Target, the regulatory protein RecX from unclassified Porticoccaceae (possibly a single domain of it): MNESRLSRDAVAGAKSDSDRSPTHASLRIAAMNLLARREHSRAELAEKLGRKLSGQGDYAELLNEVLDRLSEDGLQCDRRFTEAFLRSRCNKGQGPRRIIQELGRCGVESALVNEVLSNSEIDWYEQARLVAIKKYGEEPPKDMRDRARRMRFLQYRGFQADQIGQAIESA

Starting design, a 65-residue minibinder: ESRFKKQRKQFIKKFEQFAIELEAAAKSSSETERKLKKKYEALLEAFKKFKEKRAASDDDDDDDE

In silico complex, binder last:
């Protein structure tokens, strides 16, 4: 890490933001404030910081420099974001198709998403079963209408057809 | 306010104050700048540990902006 670059970054953020153009330090501090609340993907930070820069000229290079440095410092990490997102959404009963789709919307590379899901070793069949039990109890569907309703719910949650089939065809 | 929100605001204030002190030090001497960079590294490490504790706690003290 270059000491001159670090000094310049810190110096530029000294003023209040009421009448000041953005600087490397002010953007870095704004990003750190967001990251202190929760993990963010790089693309999420770019979008949120970009909204603060709207109408103030061409700051794409400055923004990228800030984001690169946050990654180098270990403050921002798409892998950590993906892992936290997966854990949170799985705990909320979402299935893998919806989670993958939402991570893509956050700008996370598909290869990283697939790697994180693979390494997680989540049993999506068991997850679909647990979600169905929590919503409908352990009793099997009463009729075809009840079965179709349960299938649509699990499909909306993002489970795949074979996962849904097993979750509904309980003992 | 939650304890995480209070700690977050304290860290942000310290980073802002550091930026002011570093600008002044850069105009004075390299020894002063070196001492501030050492303090910065310590502050950054404390902030990283705060982030780790917050991630583990599943605290929802902020909106998704």
């Amino acid at each position: 890490m270059n000491e001159s670059r670090l000094s310049r970054d810190a110096v530029a953020g000294a003023k209040s933001d009421s009448d000041r153009s953005p600087t490397h330090a002010s953007l870095r501090i704004a990003a750190m404030n967001l990251l202190a609340r929760r993990e963010h993907s790089r693309a999420e930070l770019a979008e949120k910081l970009g909204r603060k820069l709207s109408g103030q000229g061409d700051y794409a290079e400055l923004l990228n420099e800030v984001l690169d440095r946050l990654s180098e410092d270990g403050l921002q990490c798409d892998r950590r974001f993906t892992e936290a997102f997966l854990r949170s959404r799985c705990n909320k009963g979402q299935g893998p198709r919806r989670i993958i789709q939402e991570l893509g919307r956050c700008g996370v590379e598909s290869a990283l998403v697939n790697e994180v899901l693979s390494n997680s070793e989540i049993d999506w069949y068991e997850q679909a079963r647990l979600v169905a039990i929590k919503k409908y109890g352990e009793e099997p569907p009463k009729d075809m209408r009840d079965r179709a309703r349960r299938m649509r719910f699990l499909q909306y949650r993002g489970f795949q057809a074979d996962q849904i089939g097993q979750a509904i065809e309980s003992a | 306010e939650s304890r995480f929100k209070k700690q977050r605001k304290q860290f942000i204030k310290k980073f802002e104050q550091f930026a002011i002190e570093l600008e002044a030090a850069a105009k004075s001497s390299s020894e002063t700048e070196r001492k501030l960079k050492k303090k910065y590294e310590a502050l950054l490490e404390a902030f990283k540990k705060f982030k780790e504790k917050r991630a583990a706690s599943d605290d929802d003290d902020d909106d998704d902006e």

The site centred on a helical stretch of the target, where Ile29, Met32 and Ala36, together with Leu75 from a nearby loop, offered a nonpolar surface. Around it lay Asn33, the acidic Glu39 and Asp73, and many basic residues: Arg28, Arg37, Arg38, Lys48, Arg87 and Lys92. The binder approached with two helices, followed by an acidic tail. All structures were modelled, and every statement about binding is a prediction drawn from those modelled interfaces, not a measurement. Each trial was compared with the parent sequence, meaning the best design up to that point.

## Trial 1: Leu43Thr

Leu43Thr, in the binder's second helix, ranked far higher than the starting design and was carried forward. Neither the leucine nor the smaller, more polar threonine made steady contact with the target. Elsewhere, binder Phe18 and Ala19 stopped packing against target Ala10, and binder Leu22 left target Ser7. These contacts do not explain the gain, which may have arisen indirectly from how the binder's helices sat together.

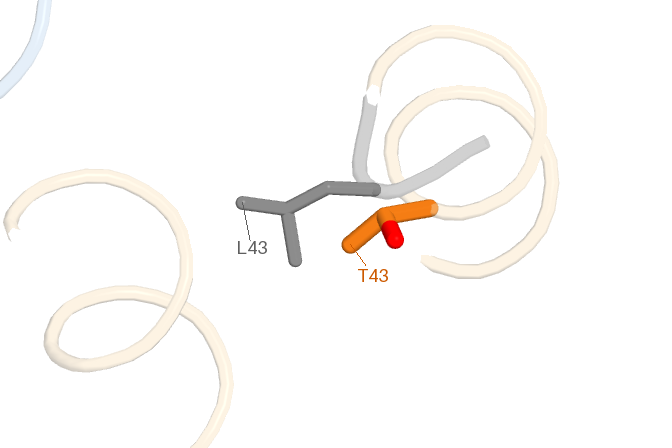
Leu43Thr, with no target residue near enough to draw; close-ups show the old side chain in gray, the new one in orange and target residues in blue. Dashes in these pictures mark polar contacts in a single prediction; the discussion ignores those that don't recur across predictions.

## Trial 2: Arg8Phe and Glu23Tyr

With Arg8Phe and Glu23Tyr in the first helix, the binder was far less likely to bind, by the model, and the parent sequence was kept. Arg8 had hydrogen-bonded to target Asn33 and packed against Ala36 and Arg37, while Glu23 had rested on target Val11. The variant could not be placed reliably on the target. Phenylalanine cannot supply the arginine's hydrogen bond, but either mutation could have been responsible.

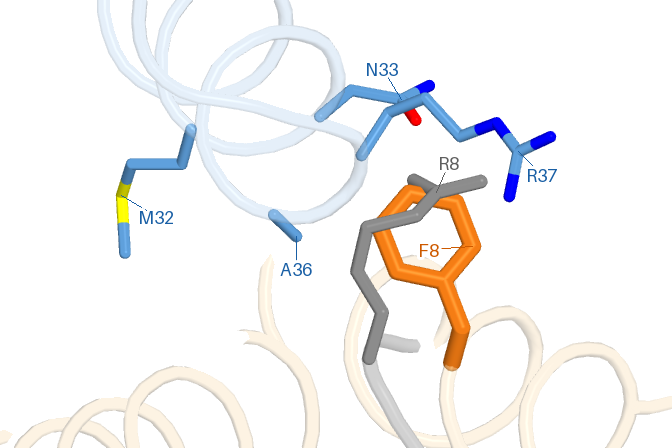
Arg8Phe, with target Met32, Asn33, Ala36 and Arg37.

## Trial 3: Arg8Val and Asp64Pro

The pair Arg8Val and Asp64Pro ranked lower and was not retained. Val8 still packed against target Ala36 but reached neither Asn33 nor Arg37. In the tail, Pro64 lost the aspartate's marginal contact with target Arg37, and the binder shifted. Relieving the like-charge approach of binder Arg8 to target Arg37 thus brought no net benefit. A long hydrogen-bond donor may suit position 8, although neither trial there isolated it.

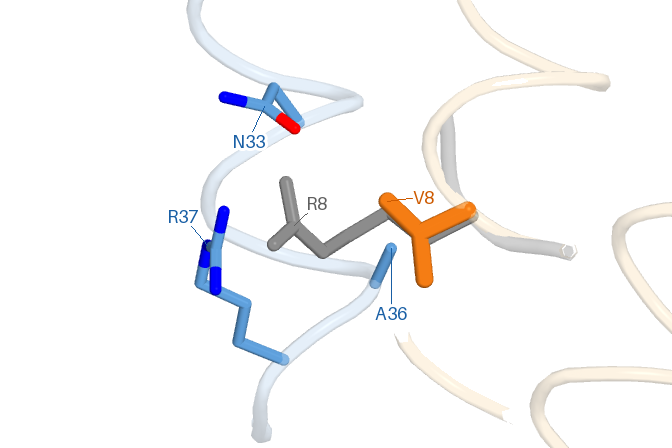
Arg8Val, with target Asn33, Ala36 and Arg37.

## Trial 4: Ala26Arg

Ala26Arg ranked far lower, leaving the parent sequence in place. The alanine, in the first helix, had made no steady contact with the target, and the arginine only grazed target Ser7. So small a change in contacts does not account for the drop. Added bulk or positive charge may have been poorly tolerated here.

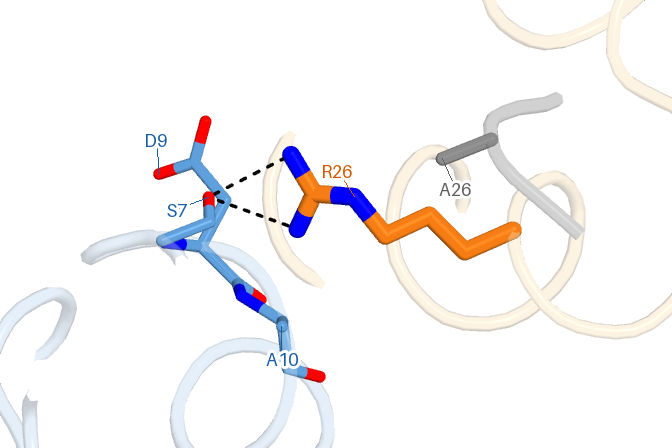
Ala26Arg, with target Ser7, Asp9 and Ala10.

## Trial 5: Leu44Glu

By the model, Leu44Glu made the binder far less likely to bind, and it was discarded. Leu44, in the second helix, had packed against target Leu75. The glutamate instead formed a salt bridge with target Arg28 and lay against Met32. The binder moved: its Ile12 and Phe15 gained contact with target Ala36, while its Arg8 lost Ala36 and the hydrogen bond to Asn33. The salt bridge apparently did not compensate for putting a charge on a nonpolar patch.

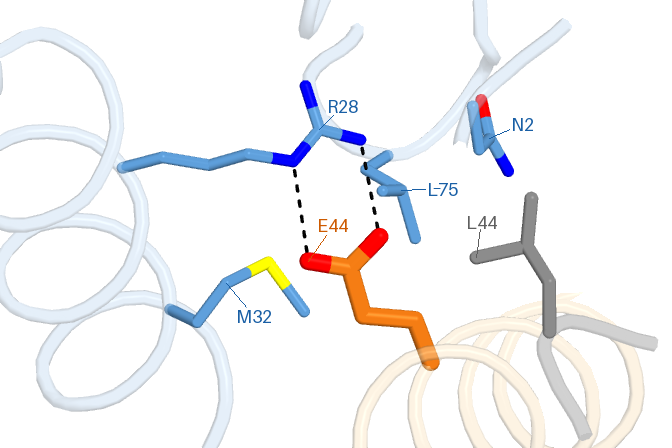
Leu44Glu, with target Asn2, Arg28, Met32 and Leu75.

## Trial 6: Phe15Met

A far lower ranking followed Phe15Met, which was also set aside. Phe15 had packed from the first helix onto target Met32, and with methionine the model found no dependable placement for the binder. Both side chains are hydrophobic, so the position probably needed the broad, rigid face of the ring as well as nonpolar character.

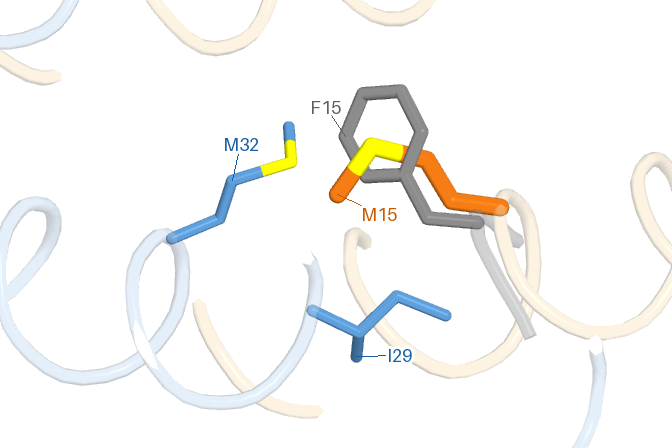
Phe15Met, with the variant laid onto the earlier design's pose beside target Ile29 and Met32.

## Trial 7: Lys51Leu and Asp61Glu

Together, Lys51Leu and Asp61Glu ranked higher and gave the new parent sequence. Lys51, in the second helix, had formed a salt bridge with target Glu39 and both packed against Leu75 and hydrogen-bonded to its backbone, but it also lay near the like charge of target Arg80. Leu51 exchanged all this for packing on target Ala36.

In the tail, Glu61 kept the aspartate's packing and salt bridge with target Arg37 and added a backbone-to-backbone hydrogen bond to it. Binder Phe15 also gained contact with target Ile29. Extra nonpolar packing, relief of repulsion and a better-seated tail were all plausible contributors, and could not be separated.

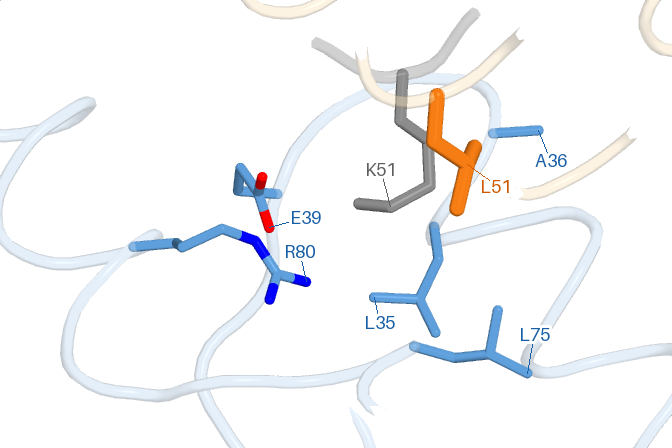
Lys51Leu, with target Leu35, Ala36, Glu39, Leu75 and Arg80.

## Trial 8: Asp60Glu

Asp60Glu left the ranking essentially unchanged and was not adopted. Asp60, in the tail, had packed against target Arg38, whereas the longer glutamate only brushed it. With the negative charge preserved, the closeness of this contact seemed to matter little.

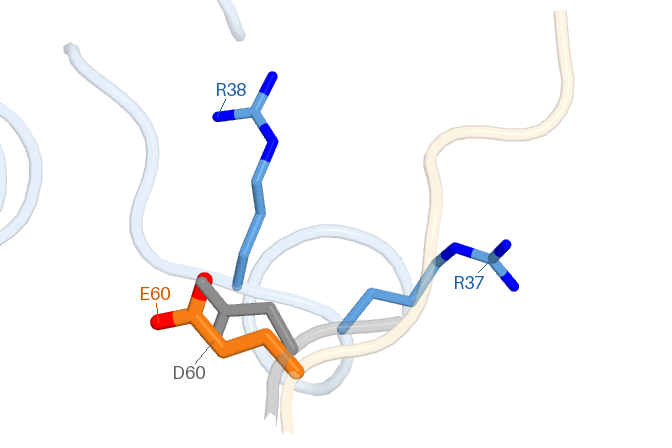
Asp60Glu, with target Arg37 and Arg38.

## Trial 9: Asp58Asn and Asp62Pro

A tail carrying Asp58Asn and Asp62Pro left the binder about as likely to bind, by the model, and the parent sequence stood. Neutral Asn58 lost the salt bridge to target Arg87. Pro62 preserved the backbone hydrogen bond to target Arg37, and binder Asp64 gained a salt bridge with that arginine. The many acids in the tail may have been able to stand in for one another.

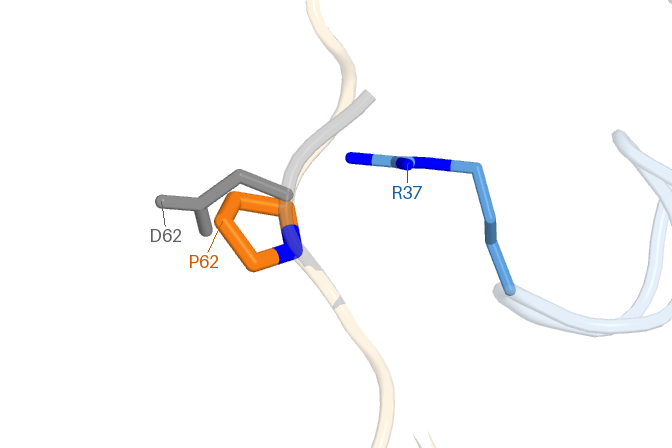
Asp62Pro, with target Arg37.

## Trial 10: Lys37Glu and Leu44Glu

Combining Lys37Glu with Leu44Glu in the second helix ranked far lower, and neither was kept. Binder Lys37 had no steady target contact in the parent sequence, and Glu37 only skimmed target Arg8. Glu44 again traded packing on target Leu75 for a salt bridge with Arg28, this time close to the like charge of Asp73. Binder Tyr40 lost its own hydrogen bond to Arg28. Given trial 5, Leu44Glu was probably enough to explain the decline.

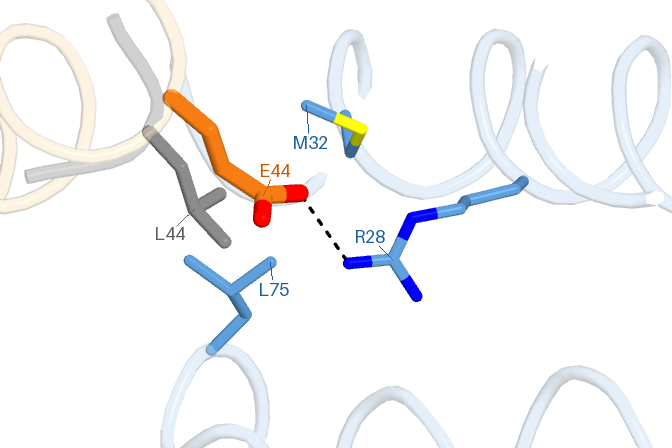
Leu44Glu, with target Arg28, Met32 and Leu75.

## Trial 11: Glu41Asp and Asp59Tyr

Glu41Asp with Asp59Tyr was more likely to bind, by the model, and this variant became the parent sequence. Position 41, in the second helix, made no steady target contact before or after. Asp59 had made none either, and Tyr59 only just reached target Arg37. The clearer changes lay further along the tail: binder Asp62 gained packing and a salt bridge with target Arg38, and binder Asp63 switched its salt bridge from target Lys48 to Lys92. The gain may have come from this rearrangement, but could not be assigned to either mutation.

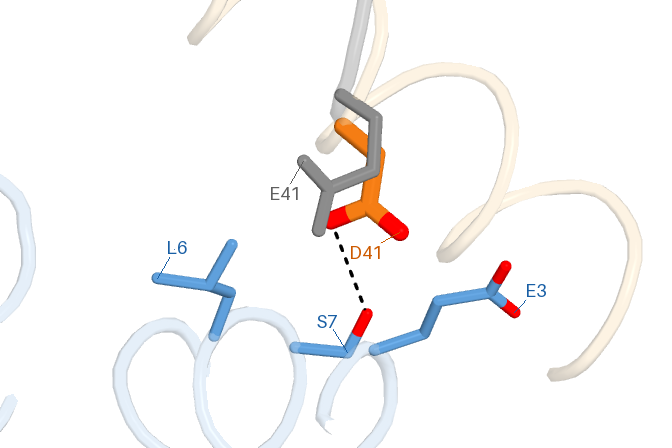
Glu41Asp, with target Glu3, Leu6 and Ser7.

## Trial 12: Leu44Gln and Asp62Gln

The variant with Leu44Gln and Asp62Gln ranked lower and was dropped. Gln44 kept contact with target Leu75, packed against Asp73 and hydrogen-bonded to Arg28. Gln62, however, lost the aspartate's salt bridges to target Arg37 and Arg38. The binder shifted, breaking the hydrogen bond from its Lys48 to the backbone of target Asp73, along with the salt bridges of its Glu61 and Asp63.

The result fitted a preference for a nonpolar residue at position 44. The loosened tail may also have contributed, although Asp62 had been replaced without net cost in trial 9, on an earlier parent sequence.

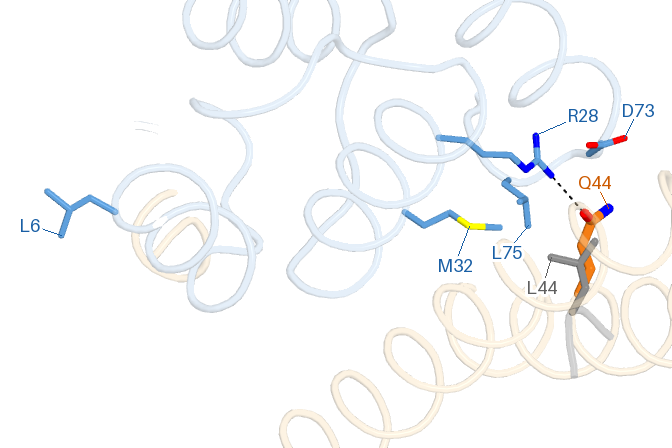
Leu44Gln, with target Leu6, Arg28, Met32, Asp73 and Leu75.

## Trial 13: Arg54Ser and Asp63Met

Arg54Ser and Asp63Met together ranked far lower, so the parent sequence remained. From the second helix, Arg54 had hydrogen-bonded to the backbone of target Leu35, packed against Arg38 and formed a salt bridge with Glu39. The short serine merely grazed target Ala36, and Met63 lost the salt bridge to target Lys92. As the binder shifted, its Phe15 left target Ile29 and its Phe50 left Ala36. Arg54 looked like an anchor, though its loss was not tested alone.

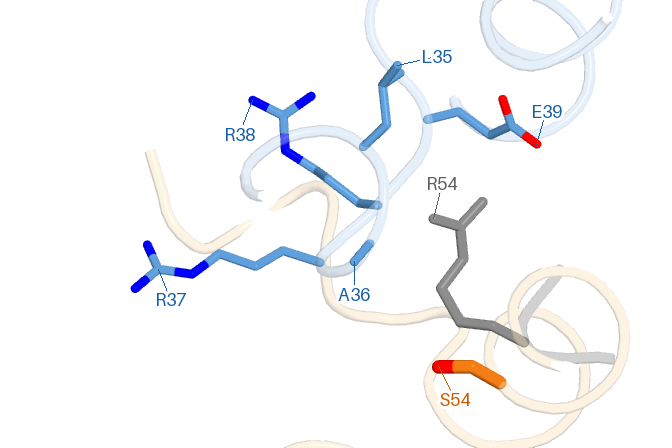
Arg54Ser, with target Leu35, Ala36, Arg37, Arg38 and Glu39.

## Trial 14: Phe47Arg

The model judged Phe47Arg far less likely to bind, and it was not carried forward. Phe47, in the second helix, had spanned target Met32, Ala36 and Leu75 at the centre of the nonpolar surface. With arginine, no reliable arrangement of the complex emerged. A charged group was probably costly to bury there, particularly within so basic a site.

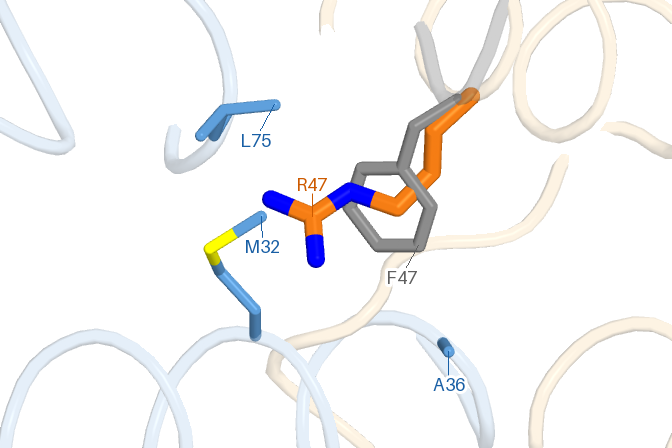
Phe47Arg, with the variant laid onto the earlier design's pose beside target Met32, Ala36 and Leu75.

## Trial 15: Tyr40Ser and Asp60Tyr

Introducing Tyr40Ser and Asp60Tyr gave a far lower ranking, and both were discarded. Tyr40, in the second helix, had hydrogen-bonded to target Arg28, whereas the much shorter serine made no steady contact. Tyr60 packed against target Ser88 and Asn91 in place of Arg38. The binder slid, with its Ile12 moving from target Met32 and Asn33 to Arg37, and its Arg8 losing the hydrogen bond to Asn33. Either mutation might have displaced it.

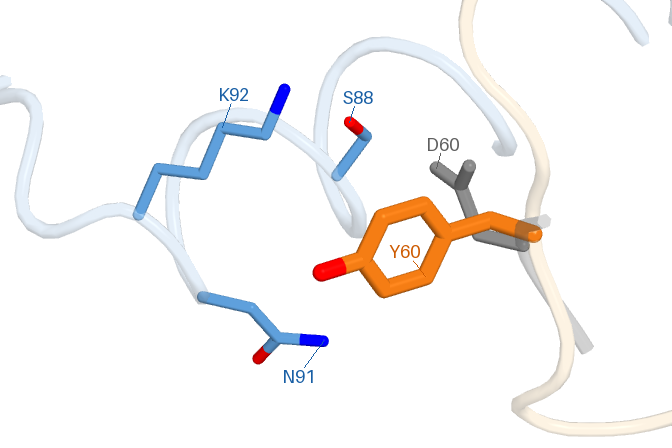
Asp60Tyr, with the old binder laid onto the new pose beside target Ser88, Asn91 and Lys92.

## Trial 16: Glu16Asp and Arg54Asn

With Glu16Asp and Arg54Asn, the design ranked far lower and did not replace the parent sequence. Binder Glu16 had packed against target Ile29, and Arg54 had engaged target Leu35, Arg38 and Glu39. The variant had no well-defined position on the target. Asparagine, like serine in trial 13, lacks arginine's reach and charge, but the shorter side chain at position 16 could also have mattered.

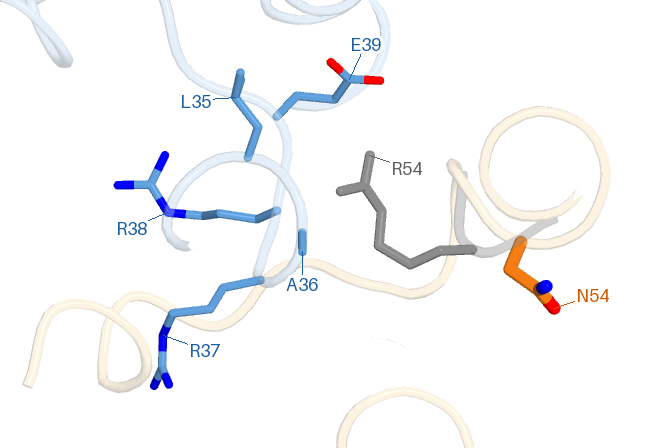
Arg54Asn, with the variant laid onto the earlier design's pose beside target Leu35, Ala36, Arg37, Arg38 and Glu39.

## Final design

The best design came from trial 11 and carried Glu41Asp, Leu43Thr, Lys51Leu, Asp59Tyr and Asp61Glu. It ranked far higher than the starting design, and its interface was predicted with confidence.

Final sequence: ESRFKKQRKQFIKKFEQFAIELEAAAKSSSETERKLKKKYDATLEAFKKFLEKRAASDYDEDDDE

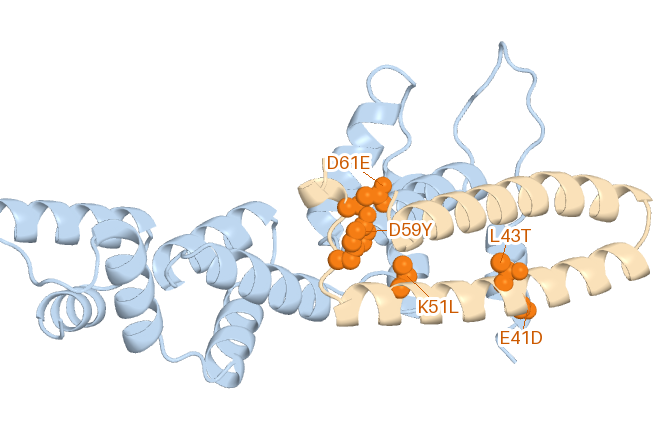
The whole final complex, with the target in pale blue, the binder in pale orange and the side chains that differ from the start as orange spheres.

## What the predictions favored

The predictions favored nonpolar side chains over target Ile29, Met32, Ala36 and Leu75. Single mutations supported phenylalanine at binder positions 15 and 47 and leucine at 44, while Ile12, Phe50 and Leu51 completed this surface in the model. At its edge, paired mutations suggested keeping long, hydrogen-bonding side chains: binder Arg8 for target Asn33, Tyr40 for Arg28, and Arg54 for Glu39 and the Leu35 backbone. An acidic tail suited target Arg37, Arg38, Arg87 and Lys92, though some of its acids were replaceable. Threonine was favored over leucine at binder position 43, despite making no steady contact.

The changes to avoid, by these predictions, were charge at binder positions 44 and 47, even where it formed a salt bridge, methionine in place of the ring at 15 and arginine at 26. Shortening the polar side chains at the edge was probably unfavorable too.